Side-chain replacements in an antibody Fv against a Gordonia DUF4258 protein

The target, a DUF4258 domain-containing protein from Gordonia, or possibly one domain of it: MATRGFWIGEIRASDGVARKLRTKHNLSVEEVRAACVPNQYDRAGWEVDEVHGERLLVETHDAVGWIRVILQPIDVEDGIWQLRTAWRRM

The starting antibody Fv: VH: EVQLVESGGGLVQPGGSLRLSCAASGFTSSSYYDHWVRQAPGKGLEWVAKIKPSTGTTYYADSVKGRFTISADTSKNTAYLQMNSLRAEDTAVYYCSRSPRGYKPRAMDYWGQGTLVTVSS VL: DIQMTQSPSSLSASVGDRVTITCRASQDIYILLAWYQQKPGKAPKLLIYSASNLQSGVPSRFSGSRSGTDFTLTISSLQPEDFATYYCQQDKHSYPATFGQGTKVEIK

Predicted structure:
Amino acid sequence: MATRGFWIGEIRASDGVARKLRTKHNLSVEEVRAACVPNQYDRAGWEVDEVHGERLLVETHDAVGWIRVILQPIDVEDGIWQLRTAWRRM
Amino acid sequence: EVQLVESGGGLVQPGGSLRLSCAASGFTSSSYYDHWVRQAPGKGLEWVAKIKPSTGTTYYADSVKGRFTISADTSKNTAYLQMNSLRAEDTAVYYCSRSPRGYKPRAMDYWGQGTLVTVSS
Amino acid sequence: DIQMTQSPSSLSASVGDRVTITCRASQDIYILLAWYQQKPGKAPKLLIYSASNLQSGVPSRFSGSRSGTDFTLTISSLQPEDFATYYCQQDKHSYPATFGQGTKVEIK
Repeated sequence: MATRGFWIGEIRASDGVARKLRTKHNLSVEEVRAACVPNQYDRAGWEVDEVHGERLLVETHDAVGWIRVILQPIDVEDGIWQLRTAWRRM
Repeated sequence: EVQLVESGGGLVQPGGSLRLSCAASGFTSSSYYDHWVRQAPGKGLEWVAKIKPSTGTTYYADSVKGRFTISADTSKNTAYLQMNSLRAEDTAVYYCSRSPRGYKPRAMDYWGQGTLVTVSS
Repeated sequence: DIQMTQSPSSLSASVGDRVTITCRASQDIYILLAWYQQKPGKAPKLLIYSASNLQSGVPSRFSGSRSGTDFTLTISSLQPEDFATYYCQQDKHSYPATFGQGTKVEIK
């Protein structure tokens, strides 16, 4: 569970990603943001994607259930991230 | 032991200029924003400007944009506010403050005591 | 720019009362909202950061909460030393910061 230092303060999402989450994953960007508040998520780790580079995989939950989130860094020290996708996990 | 000290306030005529300084001491973090916040007599707080010294990135309130310039000299651990084209509505106590960056986010957890700027004919 | 609408502008309450102060952001600021206390003649003091996190050394009677773009500061049992003016402030890091208009709390 050891990871490089980070925090999640702002999650940015394009209109396209927001639409995809709503239509394909029945998940709103606001639900993702709420589940990723600092010190709430269950685990998170850095991974390297061959095409997109370094990304953060976040495993968290809300009252409905488990959520997995893929974030790309914009400014790690300012806690600013780009949402790539998210989905509920059963 | 952590301290922020403002200086450079005073009386100036409309259209004039002043330069405020914010000297920092006792800080161990190298990742932060420096801010200027002002308070007109009997009024609320108004955020004025911030700088990320590590990159030089700056942000300004609309009320001062084009007239004020924030800068930082990290070798002196000092931030500055150059105020040009001063107006009576710029009369206020000017505070400097600092907010840390990094995985332990904080808002403005350190403040100076303030320096008074009076813009009057 | 992001506007913060704070209410009420002032209130009077008795020692022991529960006091609630609200701020609304003009757009989504996530959790990037802080609450400050300012006593006459003093610099502001940070109470709450990231909407709901209590700053070190601040009494536990202070708490913050968020619902969408609505934020609340609560003092669960008002004490005489809580006479002050309270401000919310957003600092969404890639934007200019803004303060609410302030709420003056007077002890009856």

The site included a loop around Trp7, a stretch around Pro38, and an acidic patch of Asp75, Glu77 and Asp78. Target residues carry no prefix, while H: and L: mark the antibody's heavy and light chains, each numbered sequentially. Every structure and binding effect here was computed, not measured. Each step altered the incumbent, the best design so far.

Step 1 was L:I31F in CDR-L1, where isoleucine lay against Val37 and Pro38. Predicted affinity increased, and this became the incumbent. Phenylalanine kept those contacts and also reached Trp7 and Gly9, which may have helped in this pose.

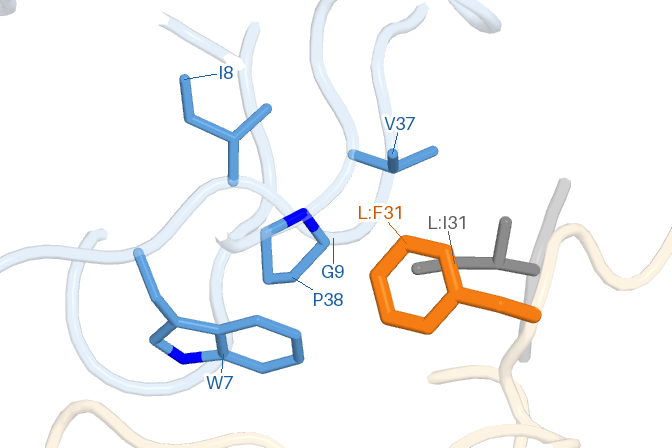
L:I31F near Trp7, Gly9, Val37 and Pro38, with the old side chain gray, the new one orange and target residues blue. Each close-up shows one of several predicted models, with close polar atoms joined by dashes; the discussion ignores those that don't recur across predictions.

Step 2, H:Y103G, removed a CDR-H3 tyrosine resting on Gly5, Phe6, Val76 and Glu77. It was predicted to impair binding and was discarded. Glycine only grazed Gly5, Phe6 and Trp7, suggesting that the ring's broad surface mattered.

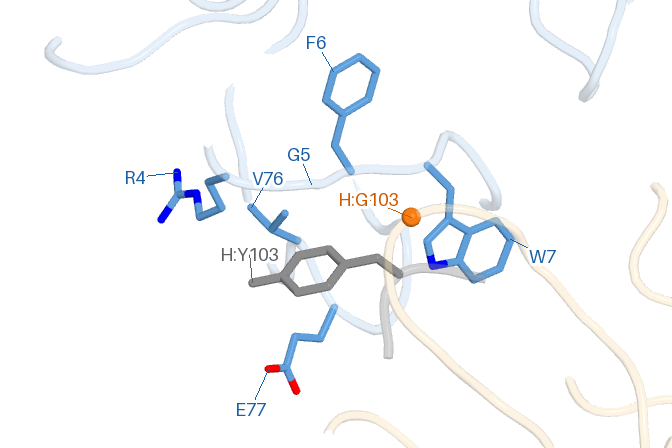
H:Y103G with Gly5, Phe6, Val76 and Glu77.

Step 3, H:S99H, replaced a CDR-H3 serine that had no consistent contact with the target. This was predicted to improve binding and was carried forward. Histidine made no lasting contact either, so the contacts left the gain unexplained.

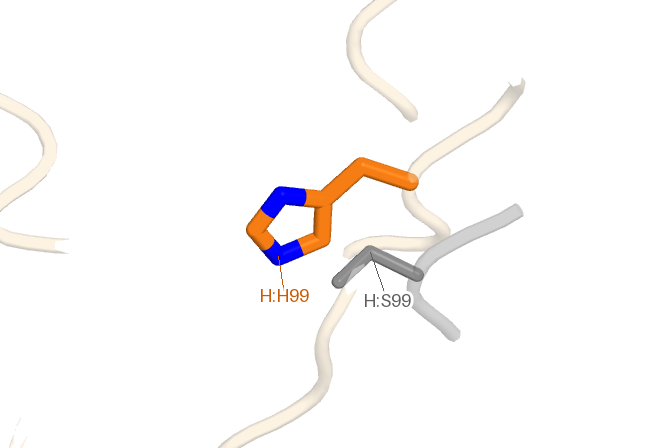
H:S99H, with no target residue close enough to draw.

In step 4, H:Y103V put valine in place of the ring covering Gly5, Phe6, Val76 and Glu77. Predicted affinity decreased sharply, and the incumbent stood. Valine packed only against Gly5, and H:Arg101 lost its salt bridge to Glu77. A short, branched side chain probably could not span this surface.

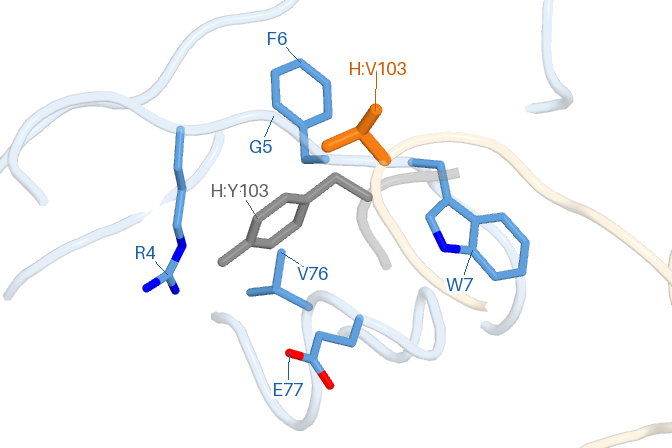
H:Y103V beside Gly5, Phe6, Val76 and Glu77.

Step 5, H:R101S, exchanged the CDR-H3 arginine that formed salt bridges with Asp75, Glu77 and Asp78. The replacement was predicted to impair binding severely and was dropped. Serine merely brushed Trp7, Glu77 and Asp78. H:Lys52 picked up a salt bridge to Glu77, but this apparently could not substitute for a long, positive side chain amid the carboxylates.

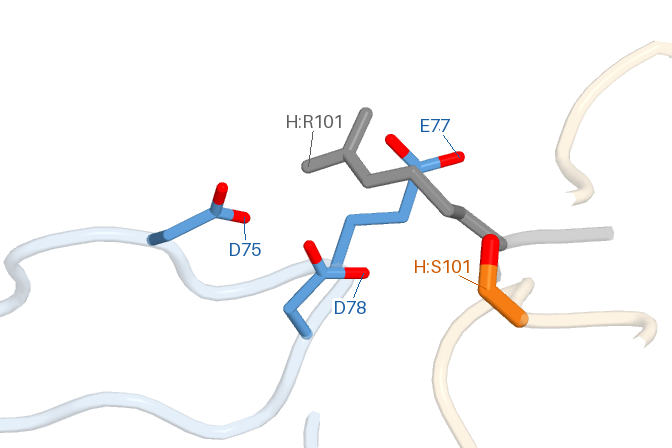
H:R101S with Asp75, Glu77 and Asp78.

Step 6 was H:P105G, at a CDR-H3 proline lying against Trp7. A large decrease in predicted affinity ruled it out. Glycine scarcely met Trp7, the pose shifted, and contacts with the acidic patch were rearranged. Proline likely supplied both a nonpolar face for the indole and stiffness for the loop.

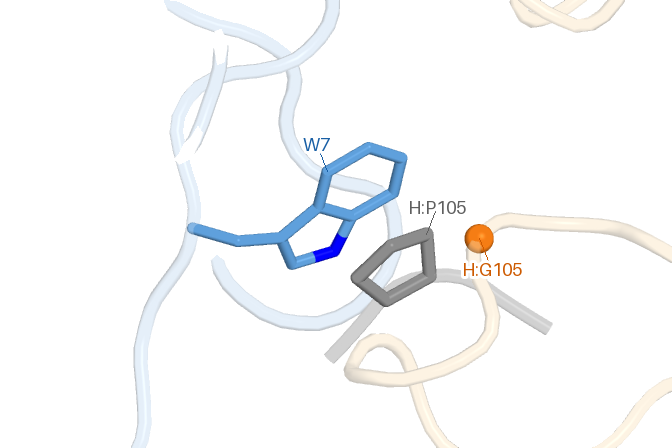
H:P105G next to Trp7.

Step 7, H:Y103K, offered lysine where tyrosine met Gly5, Phe6, Val76 and Glu77. Predicted affinity fell steeply, so tyrosine stayed. No reliable pose emerged, leaving no contacts to interpret, though a flexible, charged chain may be a poor substitute for a flat ring.

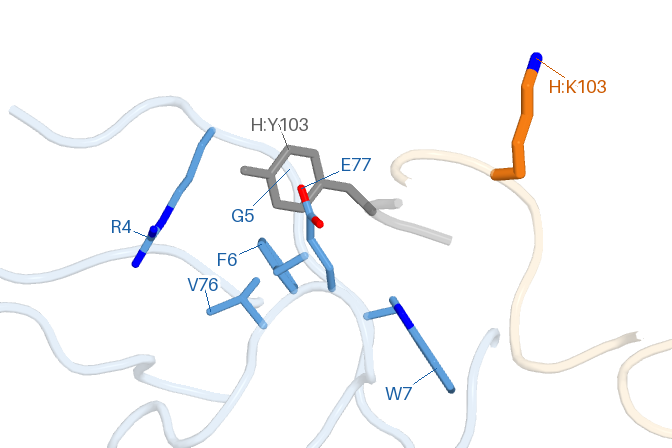
H:Y103K laid onto the earlier design's pose, near Gly5, Phe6, Val76 and Glu77.

Step 8, H:Y103S, tried serine against the same residues. It was predicted to impair binding greatly and was set aside. Serine made only glancing contact with Phe6 and Trp7, so a hydroxyl without the ring seemed insufficient.

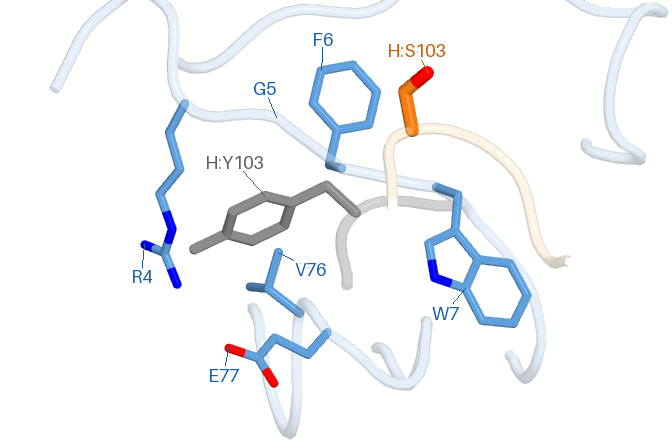
H:Y103S among Gly5, Phe6, Trp7, Val76 and Glu77.

Step 9, L:F31S, replaced the phenylalanine that now touched Trp7, Gly9 and Pro38. Predicted affinity increased, giving a new incumbent. Serine hardly reached Val37, but the pose shifted. H:Tyr32 now packed against Glu77 and Asp78 and hydrogen-bonded to Asp78. Meanwhile H:Tyr33 lost its hydrogen bond to Asp78, H:Lys52 its salt bridge to Asp75, and L:His93 its contact with Trp7. Since both phenylalanine and serine had brought gains, size alone was no guide; the smaller residue perhaps let the whole Fv settle differently.

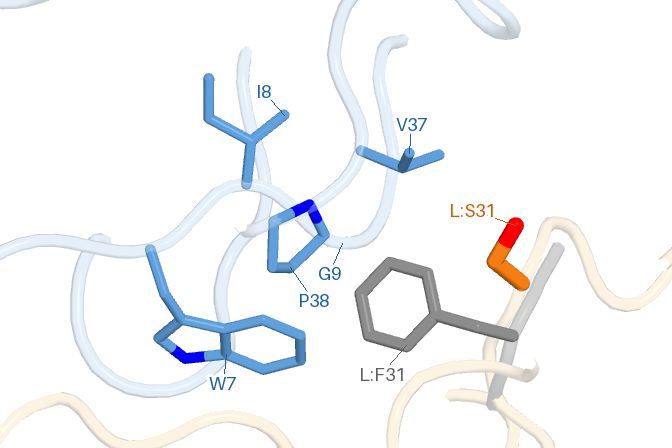
L:F31S with Trp7, Gly9, Val37 and Pro38.

Step 10 was L:H93P in CDR-L3, where histidine hydrogen-bonded to Asp78 and packed against it and Ile80. Predicted affinity decreased greatly, and histidine was retained. Proline preserved the packing but could not donate a hydrogen bond, and H:Arg106 lost its bond to the Asp78 backbone. Those polar losses were a plausible cause, as was proline's constraint on the loop.

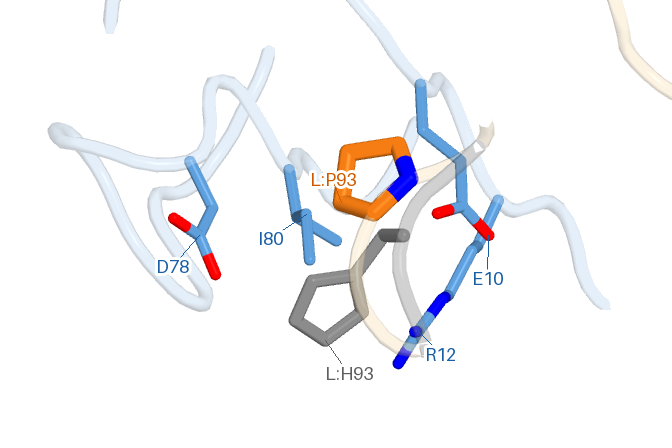
L:H93P near Asp78 and Ile80.

Step 11 repeated H:Y103G in the shifted pose, where tyrosine touched Arg4 as well as Gly5, Phe6, Val76 and Glu77. This time it was predicted to impair binding severely, and again it was rejected. The complex could not be modelled with confidence, consistent with the ring helping to seat the loop.

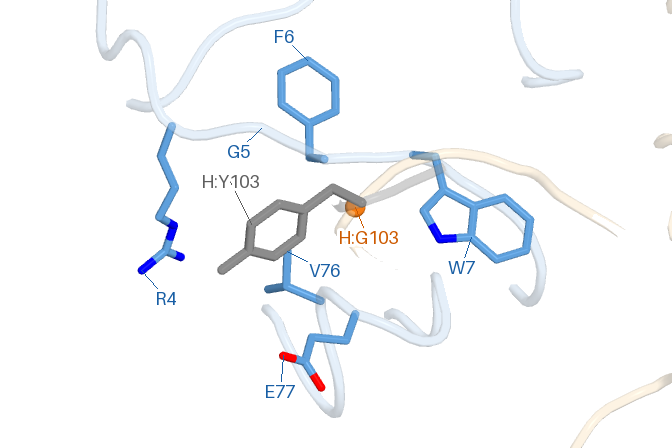
H:Y103G with Arg4, Gly5, Phe6, Val76 and Glu77.

Step 12 revisited H:Y103S at that same wider contact. Predicted affinity dropped heavily, leaving the incumbent in place. Here too the pose was uncertain; serine was presumably still too small.

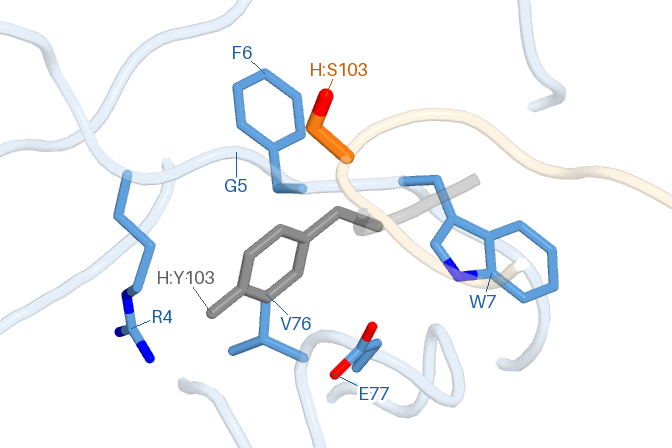
H:Y103S laid onto the earlier design's pose, beside Arg4, Gly5, Phe6, Val76 and Glu77.

Step 13, H:R101L, replaced an arginine whose salt bridge was now to Glu77 alone. It was predicted to impair binding greatly and was not kept. Leucine just skimmed Asp78, and H:Tyr32 lost its hold on Glu77 and Asp78, although some earlier contacts returned. With serine and leucine both faring badly, positive charge and reach looked like the missing properties.

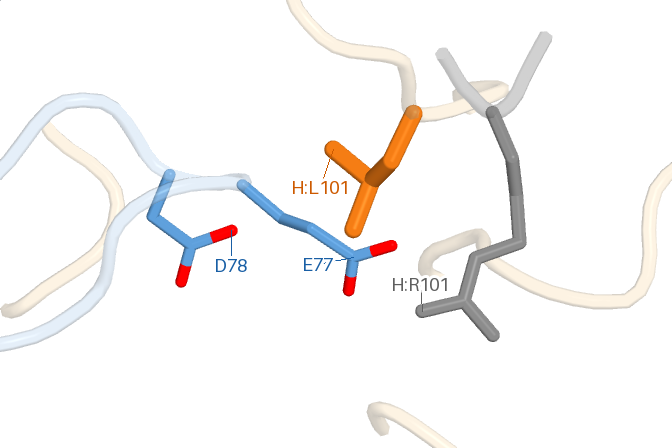
H:R101L facing Glu77 and Asp78.

Step 14 was H:Y33S in CDR-H1, at a tyrosine that by now only grazed Asp78. Predicted affinity decreased sharply, and the incumbent remained. Serine made no persistent contact, and neighbouring H:Tyr32 came away from Glu77 and Asp78. The ring may have been supporting the loop's arrangement despite touching so little of the target.

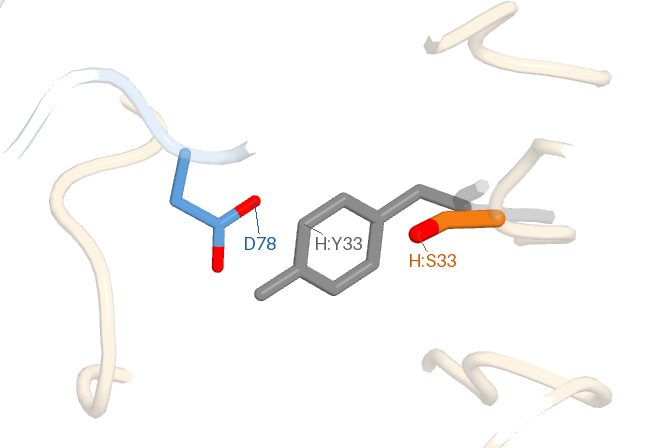
H:Y33S near Asp78.

Step 15, H:Y103I, placed isoleucine where tyrosine spanned Arg4, Gly5, Phe6, Val76 and Glu77. A large loss of predicted affinity excluded it. Isoleucine kept Gly5 and Phe6 but missed the rest, and H:Tyr32 again lost its contacts. Hydrophobic bulk apparently could not replace the ring's shape and reach.

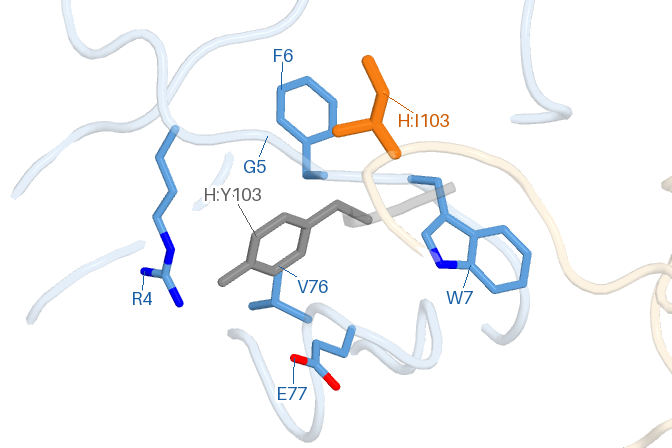
H:Y103I with Arg4, Gly5, Phe6, Val76 and Glu77.

The best design overall was the incumbent from step 9, differing from the start by H:S99H/L:I31S. Its predicted affinity was far higher than the starting design's, and its interface was modelled with moderate confidence.

Its sequence: VH: EVQLVESGGGLVQPGGSLRLSCAASGFTSSSYYDHWVRQAPGKGLEWVAKIKPSTGTTYYADSVKGRFTISADTSKNTAYLQMNSLRAEDTAVYYCSRHPRGYKPRAMDYWGQGTLVTVSS VL: DIQMTQSPSSLSASVGDRVTITCRASQDIYSLLAWYQQKPGKAPKLLIYSASNLQSGVPSRFSGSRSGTDFTLTISSLQPEDFATYYCQQDKHSYPATFGQGTKVEIK

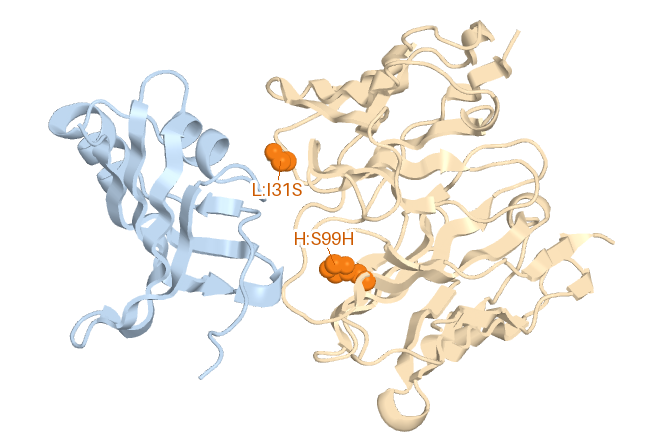
The whole final complex, target pale blue and binder pale orange, with side chains that differ from the start as orange spheres.

For this target, the predictions favored an interface centred on CDR-H3: tyrosine at H:103 across Arg4, Gly5, Phe6, Val76 and Glu77, rigid proline at H:105 against Trp7 and Pro38, and positively charged arginine at H:101 against Glu77. Asp78 was best served by hydrogen-bond donors and cations, with L:His93 joined by H:Tyr32, H:Lys52 and H:Arg106, though only the histidine was tested by replacement. Away from close contact, the predictions favored tyrosine at H:33, histidine at H:99 and a small serine at L:31, probably for indirect reasons.

They argued against small, aliphatic or lysine side chains at H:103, uncharged ones at H:101, glycine at H:105, proline at L:93, and trimming H:Tyr33 to serine merely because it looked idle.